# Substitutions in a minibinder against a bacterial SAD domain-containing protein

The target is a bacterial threonyl/alanyl tRNA synthetase SAD domain-containing protein.

Target sequence: MDKQLNEHNKSEHAPSHTAEHLLNQTMVRMFGCERSRNAHIERMKSKISYHIQVKPTDAQVDGIVQKMNELIQANLPVSYHYYIQQDLPEDISTERLPENASETVRVVRIGDYDACLCAGNHVNSTSEIGEFILLGTNWDEEKKNFRIRYKVKPLSE

Starting minibinder: SMTEEQLERLMDLMYRYQNGDKSVQEDLIELQLRVANSYEDFDDEAFDGMTEDELAEELMRRVWEKFLKKQ

The two are predicted to dock like this:
Amino acid sequence: MDKQLNEHNKSEHAPSHTAEHLLNQTMVRMFGCERSRNAHIERMKSKISYHIQVKPTDAQVDGIVQKMNELIQANLPVSYHYYIQQDLPEDISTERLPENASETVRVVRIGDYDACLCAGNHVNSTSEIGEFILLGTNWDEEKKNFRIRYKVKPLSE
Amino acid sequence: SMTEEQLERLMDLMYRYQNGDKSVQEDLIELQLRVANSYEDFDDEAFDGMTEDELAEELMRRVWEKFLKKQ
């Protein structure tokens, strides 16, 4: 299984990585943007950028955080599905495939909420992500770039 | 910008950490990042890849020098 995806690698923090998948889909649904191709995942600080046309309001940012924690509390299953590339469902974006991706690829599904190509490590269900905690946001008006900085924190002691 | 509640908590966590209580390290890093990221001229890319020990120490210096001294 190829590990070549947008800045992900074998040492990624699985809870933060699964949170990234939920966040991508949340941003797609809330803003109609593309999934991010620019993410950096660390246990204590992760960041991910999106190209969107209008600076999110404070209420929209609060809505992102609320939605993320709702999805986590819903405890959606995380499942893996293997395909030959030519058999990929049409709704799966291939933008994250590297030029040298193997013929067999893996789709990671999170309940009925998200599905995307990914070879990295994930939790088994969304409650294992923990609480989604916003560390900050940045907006670049010239580039129309919105960056979200976050961490996740286990729900149980 | 930092609220009075954030400052009080930050000072408490910094005090405990500097006196050897490593159990507060993650809470300290989290609060330091929230405070630092609230300023437009803070860029956390210089901190990418640091260990958690390095991150706690470097954020402590940067938050103190840039944000606390000005308060």

All structures and outcomes here are computed from predicted models of the binding interface, not measured.

## Round 1: E26Y

Which binds the target more strongly, the E26Y variant or the starting design?

Prediction: The starting design, by a wide margin. Binder E26, on helix 2, forms a salt bridge with target R43 and rests against target M44. With tyrosine there, the complex cannot be modelled with confidence. A bulky, neutral ring probably makes a poor substitute for an acid beside arginine.

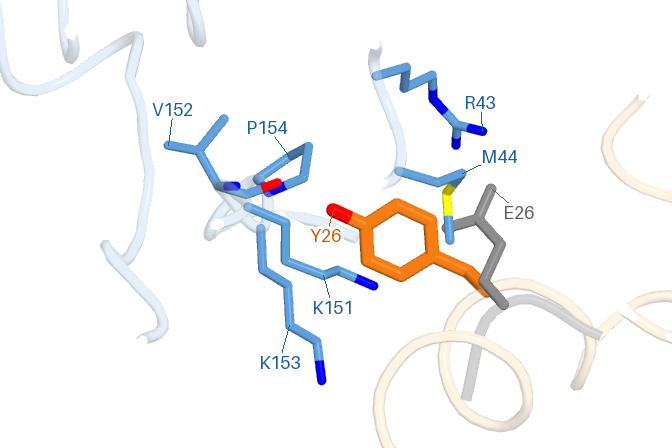
E26Y near target R43, M44 and K151, with the old side chain in gray, the new one in orange and target residues in blue. Throughout, dashed lines are the polar contacts of just the one model drawn; a bond that most other predictions lack is treated as absent in the text.

## Round 2: D27S/N37W

Is there any binding benefit from D27S/N37W?

Prediction: None; the pair is a liability. On helix 2, binder D27 pairs with target K153, and binder N37 hydrogen-bonds to the backbone of target L135. The variant's placement is uncertain. Serine gives up the charge and tryptophan may crowd the target strand, but their effects cannot be separated.

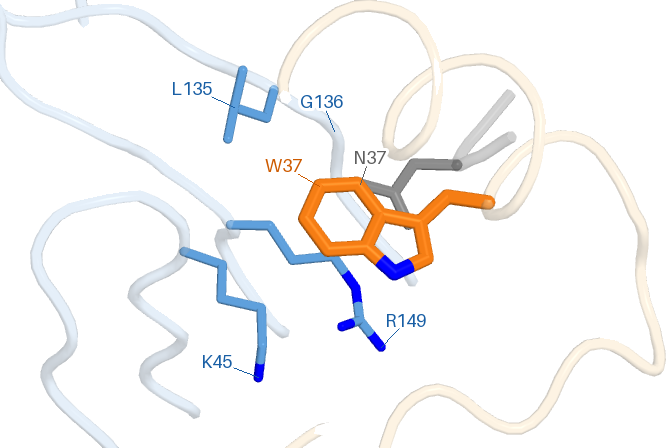
N37W with target K45, L135, G136 and R149.

## Round 3: E26D/R34K

Is the E26D/R34K variant a stronger binder?

Prediction: Yes, stronger. Both helix 2 substitutions keep their charge and their partners. Binder D26 still bridges to target R43 and touches M44, while binder K34 lies against target L135 as the arginine does. The contacts therefore do not explain the gain, and neither change can claim it alone. This variant becomes the current lead.

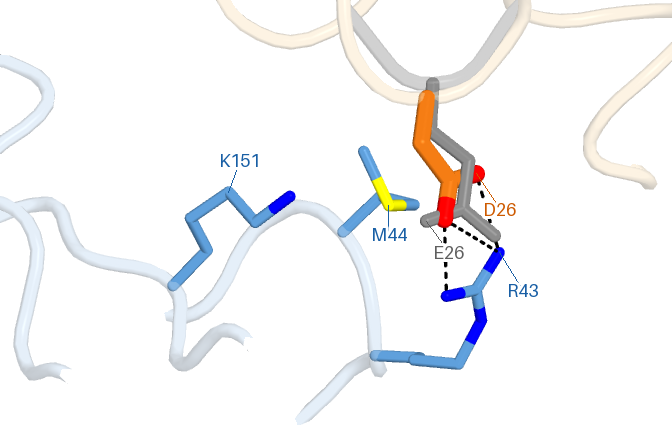
E26D with target R43, M44 and K151.

## Round 4: L33E

How does L33E rank against the current lead?

Prediction: The lead binds far more strongly. Binder L33, on helix 2, nestles against target K45 and L135, and the glutamate variant has no reliable docking position. Although an acid near lysine might seem attractive, this spot probably needs nonpolar contact with the leucine and the lysine's hydrocarbon stem.

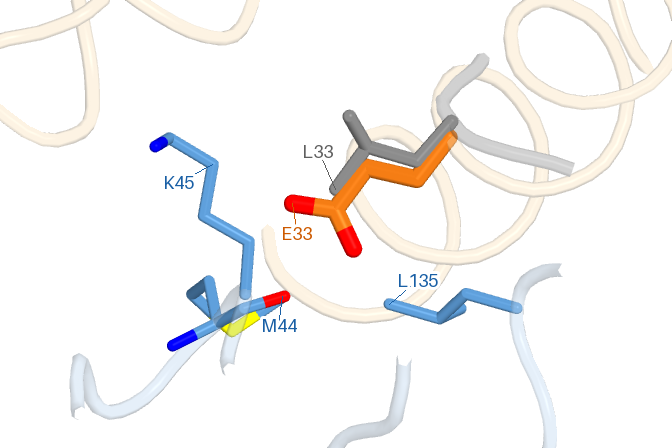
L33E, laid onto the earlier design's pose, with target M44, K45 and L135.

## Round 5: D26A/L33H

Does D26A/L33H bring any binding benefit?

Prediction: No, it is a large liability. The binder settles in a different pose, where neither A26 nor H33 keeps a lasting contact with the target. Gone are the aspartate's contacts with target R43 and M44 and the leucine's with target K45 and L135. Losing either the charge or the nonpolar fit could be responsible.

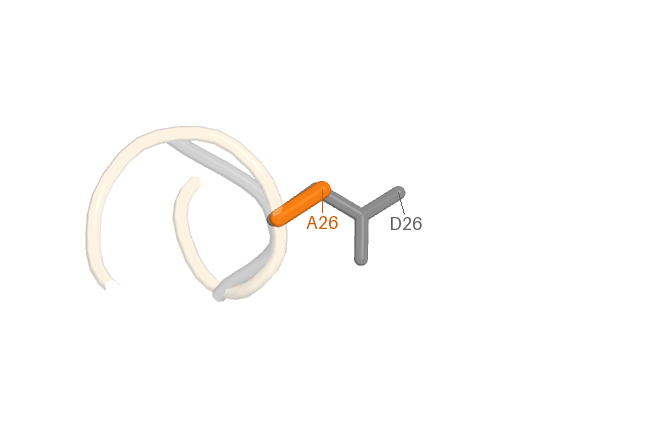
D26A, with the old binder laid onto the new pose and no target residue close enough to draw.

## Round 6: E30K/E52R

Does E30K/E52R make a stronger binder?

Prediction: No, a much weaker one. Binder E30, on helix 2, lies against target I133 and forms a salt bridge with K151. Binder E52, on helix 3, pairs with target R43 and touches M44. Reversing both charges leaves the binding mode unresolved, plausibly because positive side chains now face positive partners.

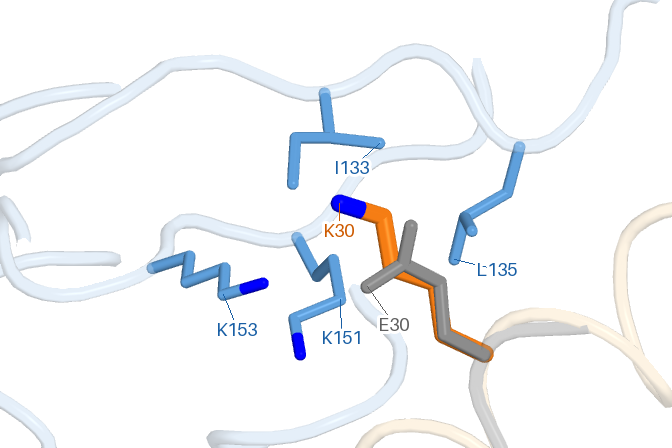
E30K, laid onto the earlier design's pose, with target I133, L135, K151 and K153.

## Round 7: N37S/D43N

Which binds more strongly, N37S/D43N or the current lead?

Prediction: The lead, by far. In it, binder N37 hydrogen-bonds to the backbone of target L135, and binder loop residue D43 only grazes target R149. The variant yields no trustworthy arrangement. It shortens one polar side chain and removes a negative charge near an arginine, and this round cannot apportion the loss.

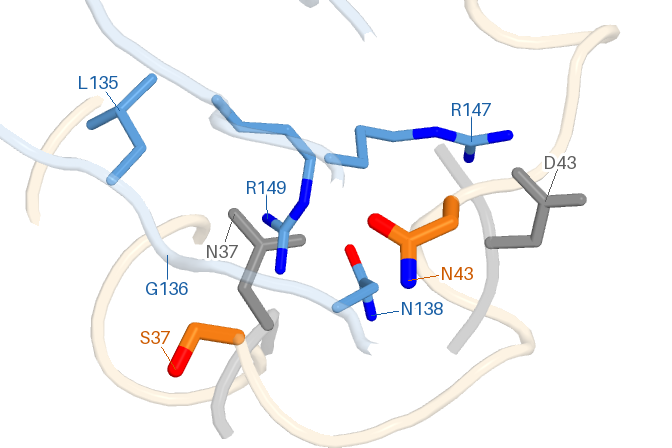
N37S/D43N with target L135, G136, N138, R147 and R149.

## Round 8: Y17F/E45D

Is anything gained in binding from Y17F/E45D?

Prediction: Yes, there is a benefit. Binder position 17, on helix 1, makes no sustained target contact with either ring. In the binder's loop, E45 only brushes target K47 in the lead, whereas D45 forms salt bridges with target K47, R147 and R149. Neighbouring binder D44 trades its bridge to target K47 for one to K45, and now also leans on R149.

The shorter acid seems to fit this basic cluster better, though a contribution from Y17F cannot be excluded. Both substitutions join the current lead.

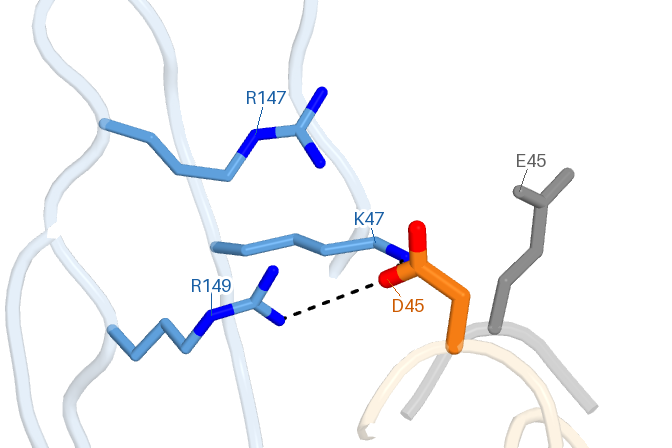
E45D with target K47, R147 and R149.

## Round 9: D27I/E30D

Is the D27I/E30D variant a stronger binder?

Prediction: No, it is far weaker. In the lead, binder D27 pairs with target K153, while binder E30 bridges to target K151 and touches I133. Where the variant would sit is unclear. Isoleucine cannot form a salt bridge, and aspartate may be too short to do the glutamate's job, so either could be at fault.

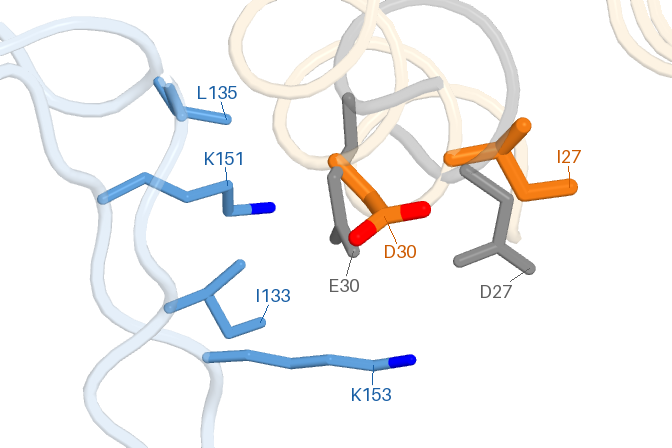
D27I/E30D, laid onto the earlier design's pose, with target I133, L135, K151 and K153.

## Round 10: L33M/G49N

Rank L33M/G49N against the current lead: which binds more strongly?

Prediction: The lead is much stronger. Binder M33 keeps the leucine's contact with target L135 but loses target K45. In the binder's loop, G49 makes a backbone hydrogen bond to target E42, while N49 has no persistent partner.

Elsewhere, binder K34 leaves target L135, and binder D44 loses its bridge to target K45 and its close fit against R149. New contacts from binder N37 to target G136 and T137, and from binder D43 to target R149, apparently do not compensate. Leucine's branched shape, glycine's backbone freedom or both may matter.

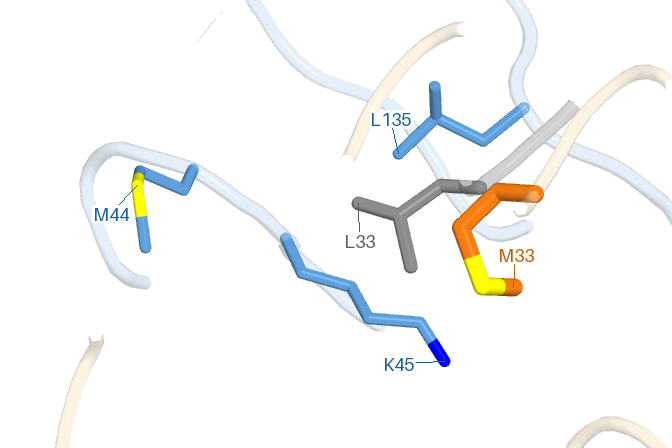
L33M with target M44, K45 and L135.

## Round 11: F47M

Any binding benefit from F47M?

Prediction: Yes, binding improves. Binder position 47 is in the loop and only skims target K45, whether it holds phenylalanine or methionine. The contacts offer no explanation, although a flexible side chain might help the loop settle. F47M is carried into the current lead.

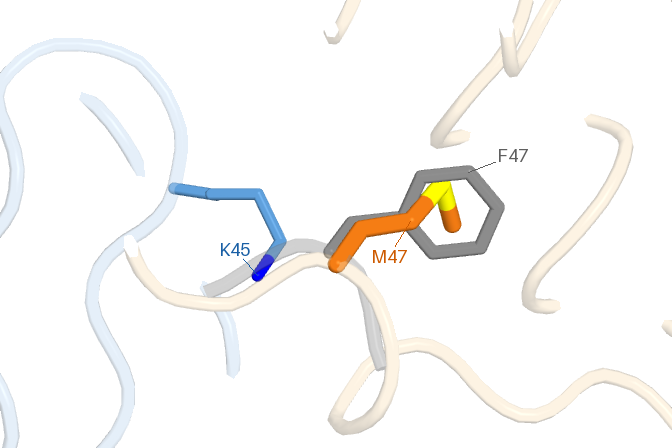
F47M with target K45.

## Round 12: N37S

Is the N37S variant a stronger binder?

Prediction: No, it is much weaker. In the current lead, binder N37 sits only lightly against target L135, G136 and R149. Serine actually gains a hydrogen bond to the L135 backbone, and binder D44 regains its bridge to target K47. However, D44 no longer lies against target R149, and binder D45 loses its salt bridge to that arginine. Asparagine may help hold the acidic loop in place, which would outweigh the local hydrogen bond.

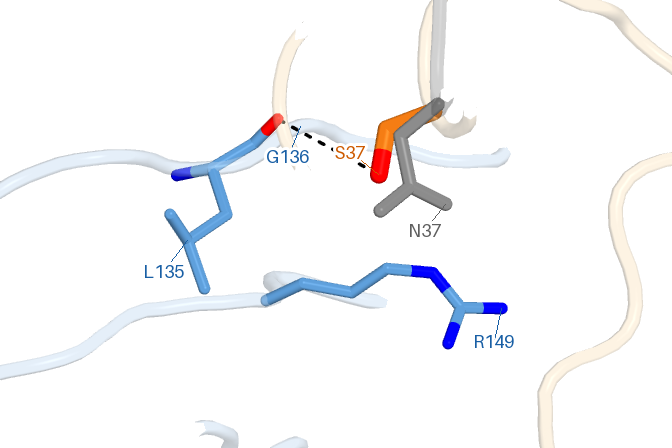
N37S with target L135, G136 and R149.

## Round 13: E8A

Which binds more strongly, E8A or the current lead?

Prediction: Neither; they look about equivalent. Binder position 8, on helix 1, has no regular contact with the target as glutamate or alanine, so its charge probably matters little here. The lead keeps E8.

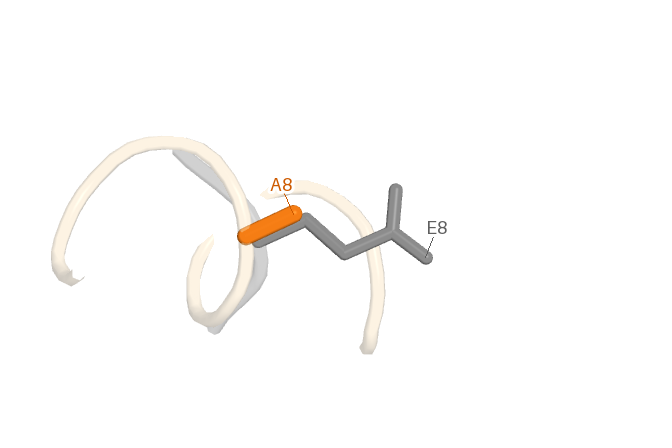
E8A, with no target residue close enough to draw.

## Round 14: S1G/N37S

Does S1G/N37S offer any binding benefit?

Prediction: None; it weakens binding. The binder's first residue stays off the target in both forms. Binder S37 has faint contacts much like the asparagine's, now including target N138.

The loop rearranges again. Binder F42 meets target R149 and binder D44 bridges to target K47, but D44 loses its backbone hydrogen bond to target K45 and its fit against R149. Binder D45 also loses its bridge to target R147. Given round 12, N37S is the likelier cause, though the loss here is smaller.

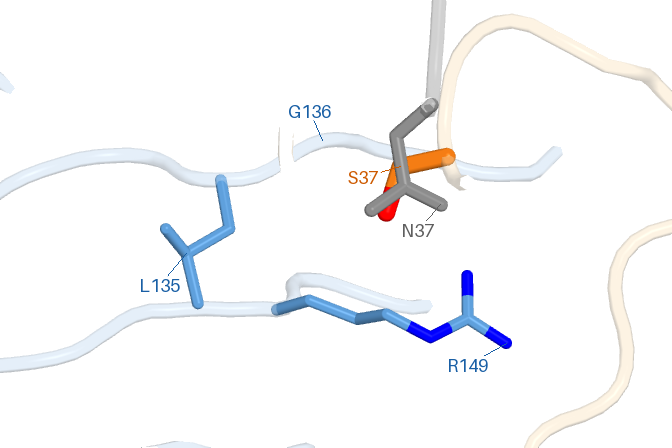
N37S with target L135, G136 and R149.

## Round 15: W64E

Does W64E make a stronger binder?

Prediction: No, it binds about as well. Binder position 64, on helix 3, does not consistently engage the target with either side chain, which may be why so drastic a chemical change passes unnoticed. The lead keeps W64.

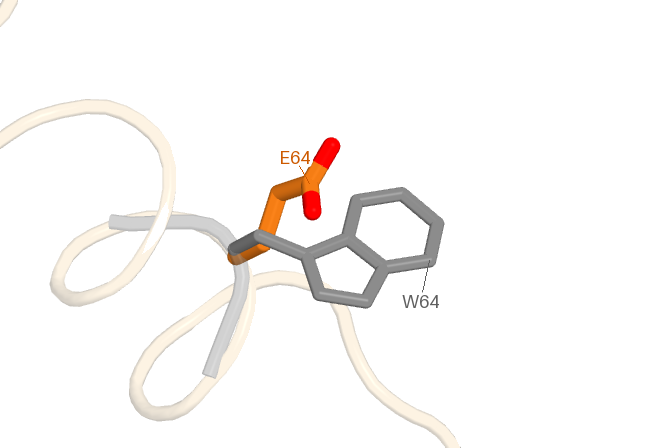
W64E, with no target residue close enough to draw.

## Round 16: D26Y/D48N

How does D26Y/D48N rank against the current lead?

Prediction: The lead binds far more strongly. Binder D26 pairs with target R43 and touches M44. Binder loop residue D48 rests on target H40 and bridges to K45 and K47, despite lying near the like-charged E42. Without these acids, no dependable complex emerges. Tyrosine at 26 is also predicted to cost heavily on its own in round 1, so the effect of D48N remains unknown.

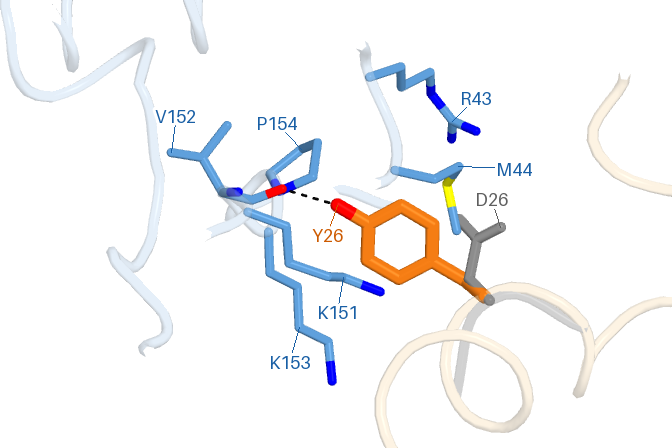
D26Y with target R43, M44 and K151.

## The best design and what the target favors

The best design is the lead from round 11, carrying Y17F/E26D/R34K/E45D/F47M. It is predicted to bind far more strongly than the starting design, with a confidently modelled interface.

Final minibinder: SMTEEQLERLMDLMYRFQNGDKSVQDDLIELQLKVANSYEDFDDDAMDGMTEDELAEELMRRVWEKFLKKQ

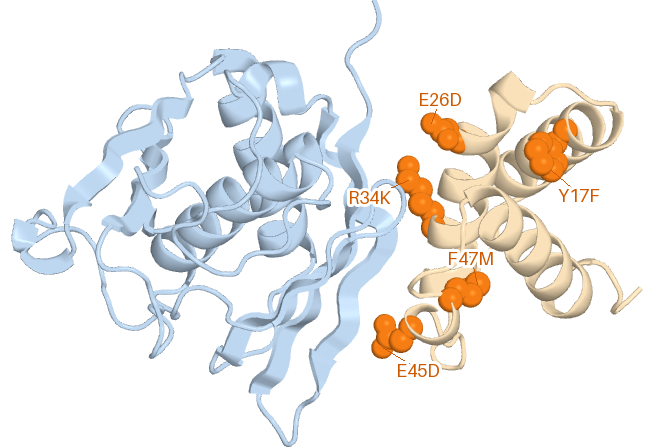
The whole final complex, with the target in pale blue, the binder in pale orange and side chains that differ from the start as orange spheres.

The predictions favor an acidic binder face that complements the target's lysines and arginines. On the helices, binder D26 and E52 meet target R43, binder D27 meets target K153, and binder E30 meets target K151. In the loop, binder D44, D45 and D48 engage target K45, K47, R147 and R149. The best design uses aspartate at 26 and 45, though each comes with a second substitution.

The predictions also favor nonpolar contact among these charges: binder L33 against target K45 and L135, supported by binder I29 on target M44, binder K34 on target L135 and binder L55 on target K45. They prefer asparagine to serine at binder position 37 and methionine to phenylalanine at 47. Binder G49, whose backbone bonds to target E42, appears worth keeping.

The changes that fare worst in the models remove or reverse interface acids, put tyrosine at 26, replace L33 or shorten N37 to serine, although many are seen only in pairs. Binder positions 8 and 64 tolerate the substitutions tried, with no predicted gain.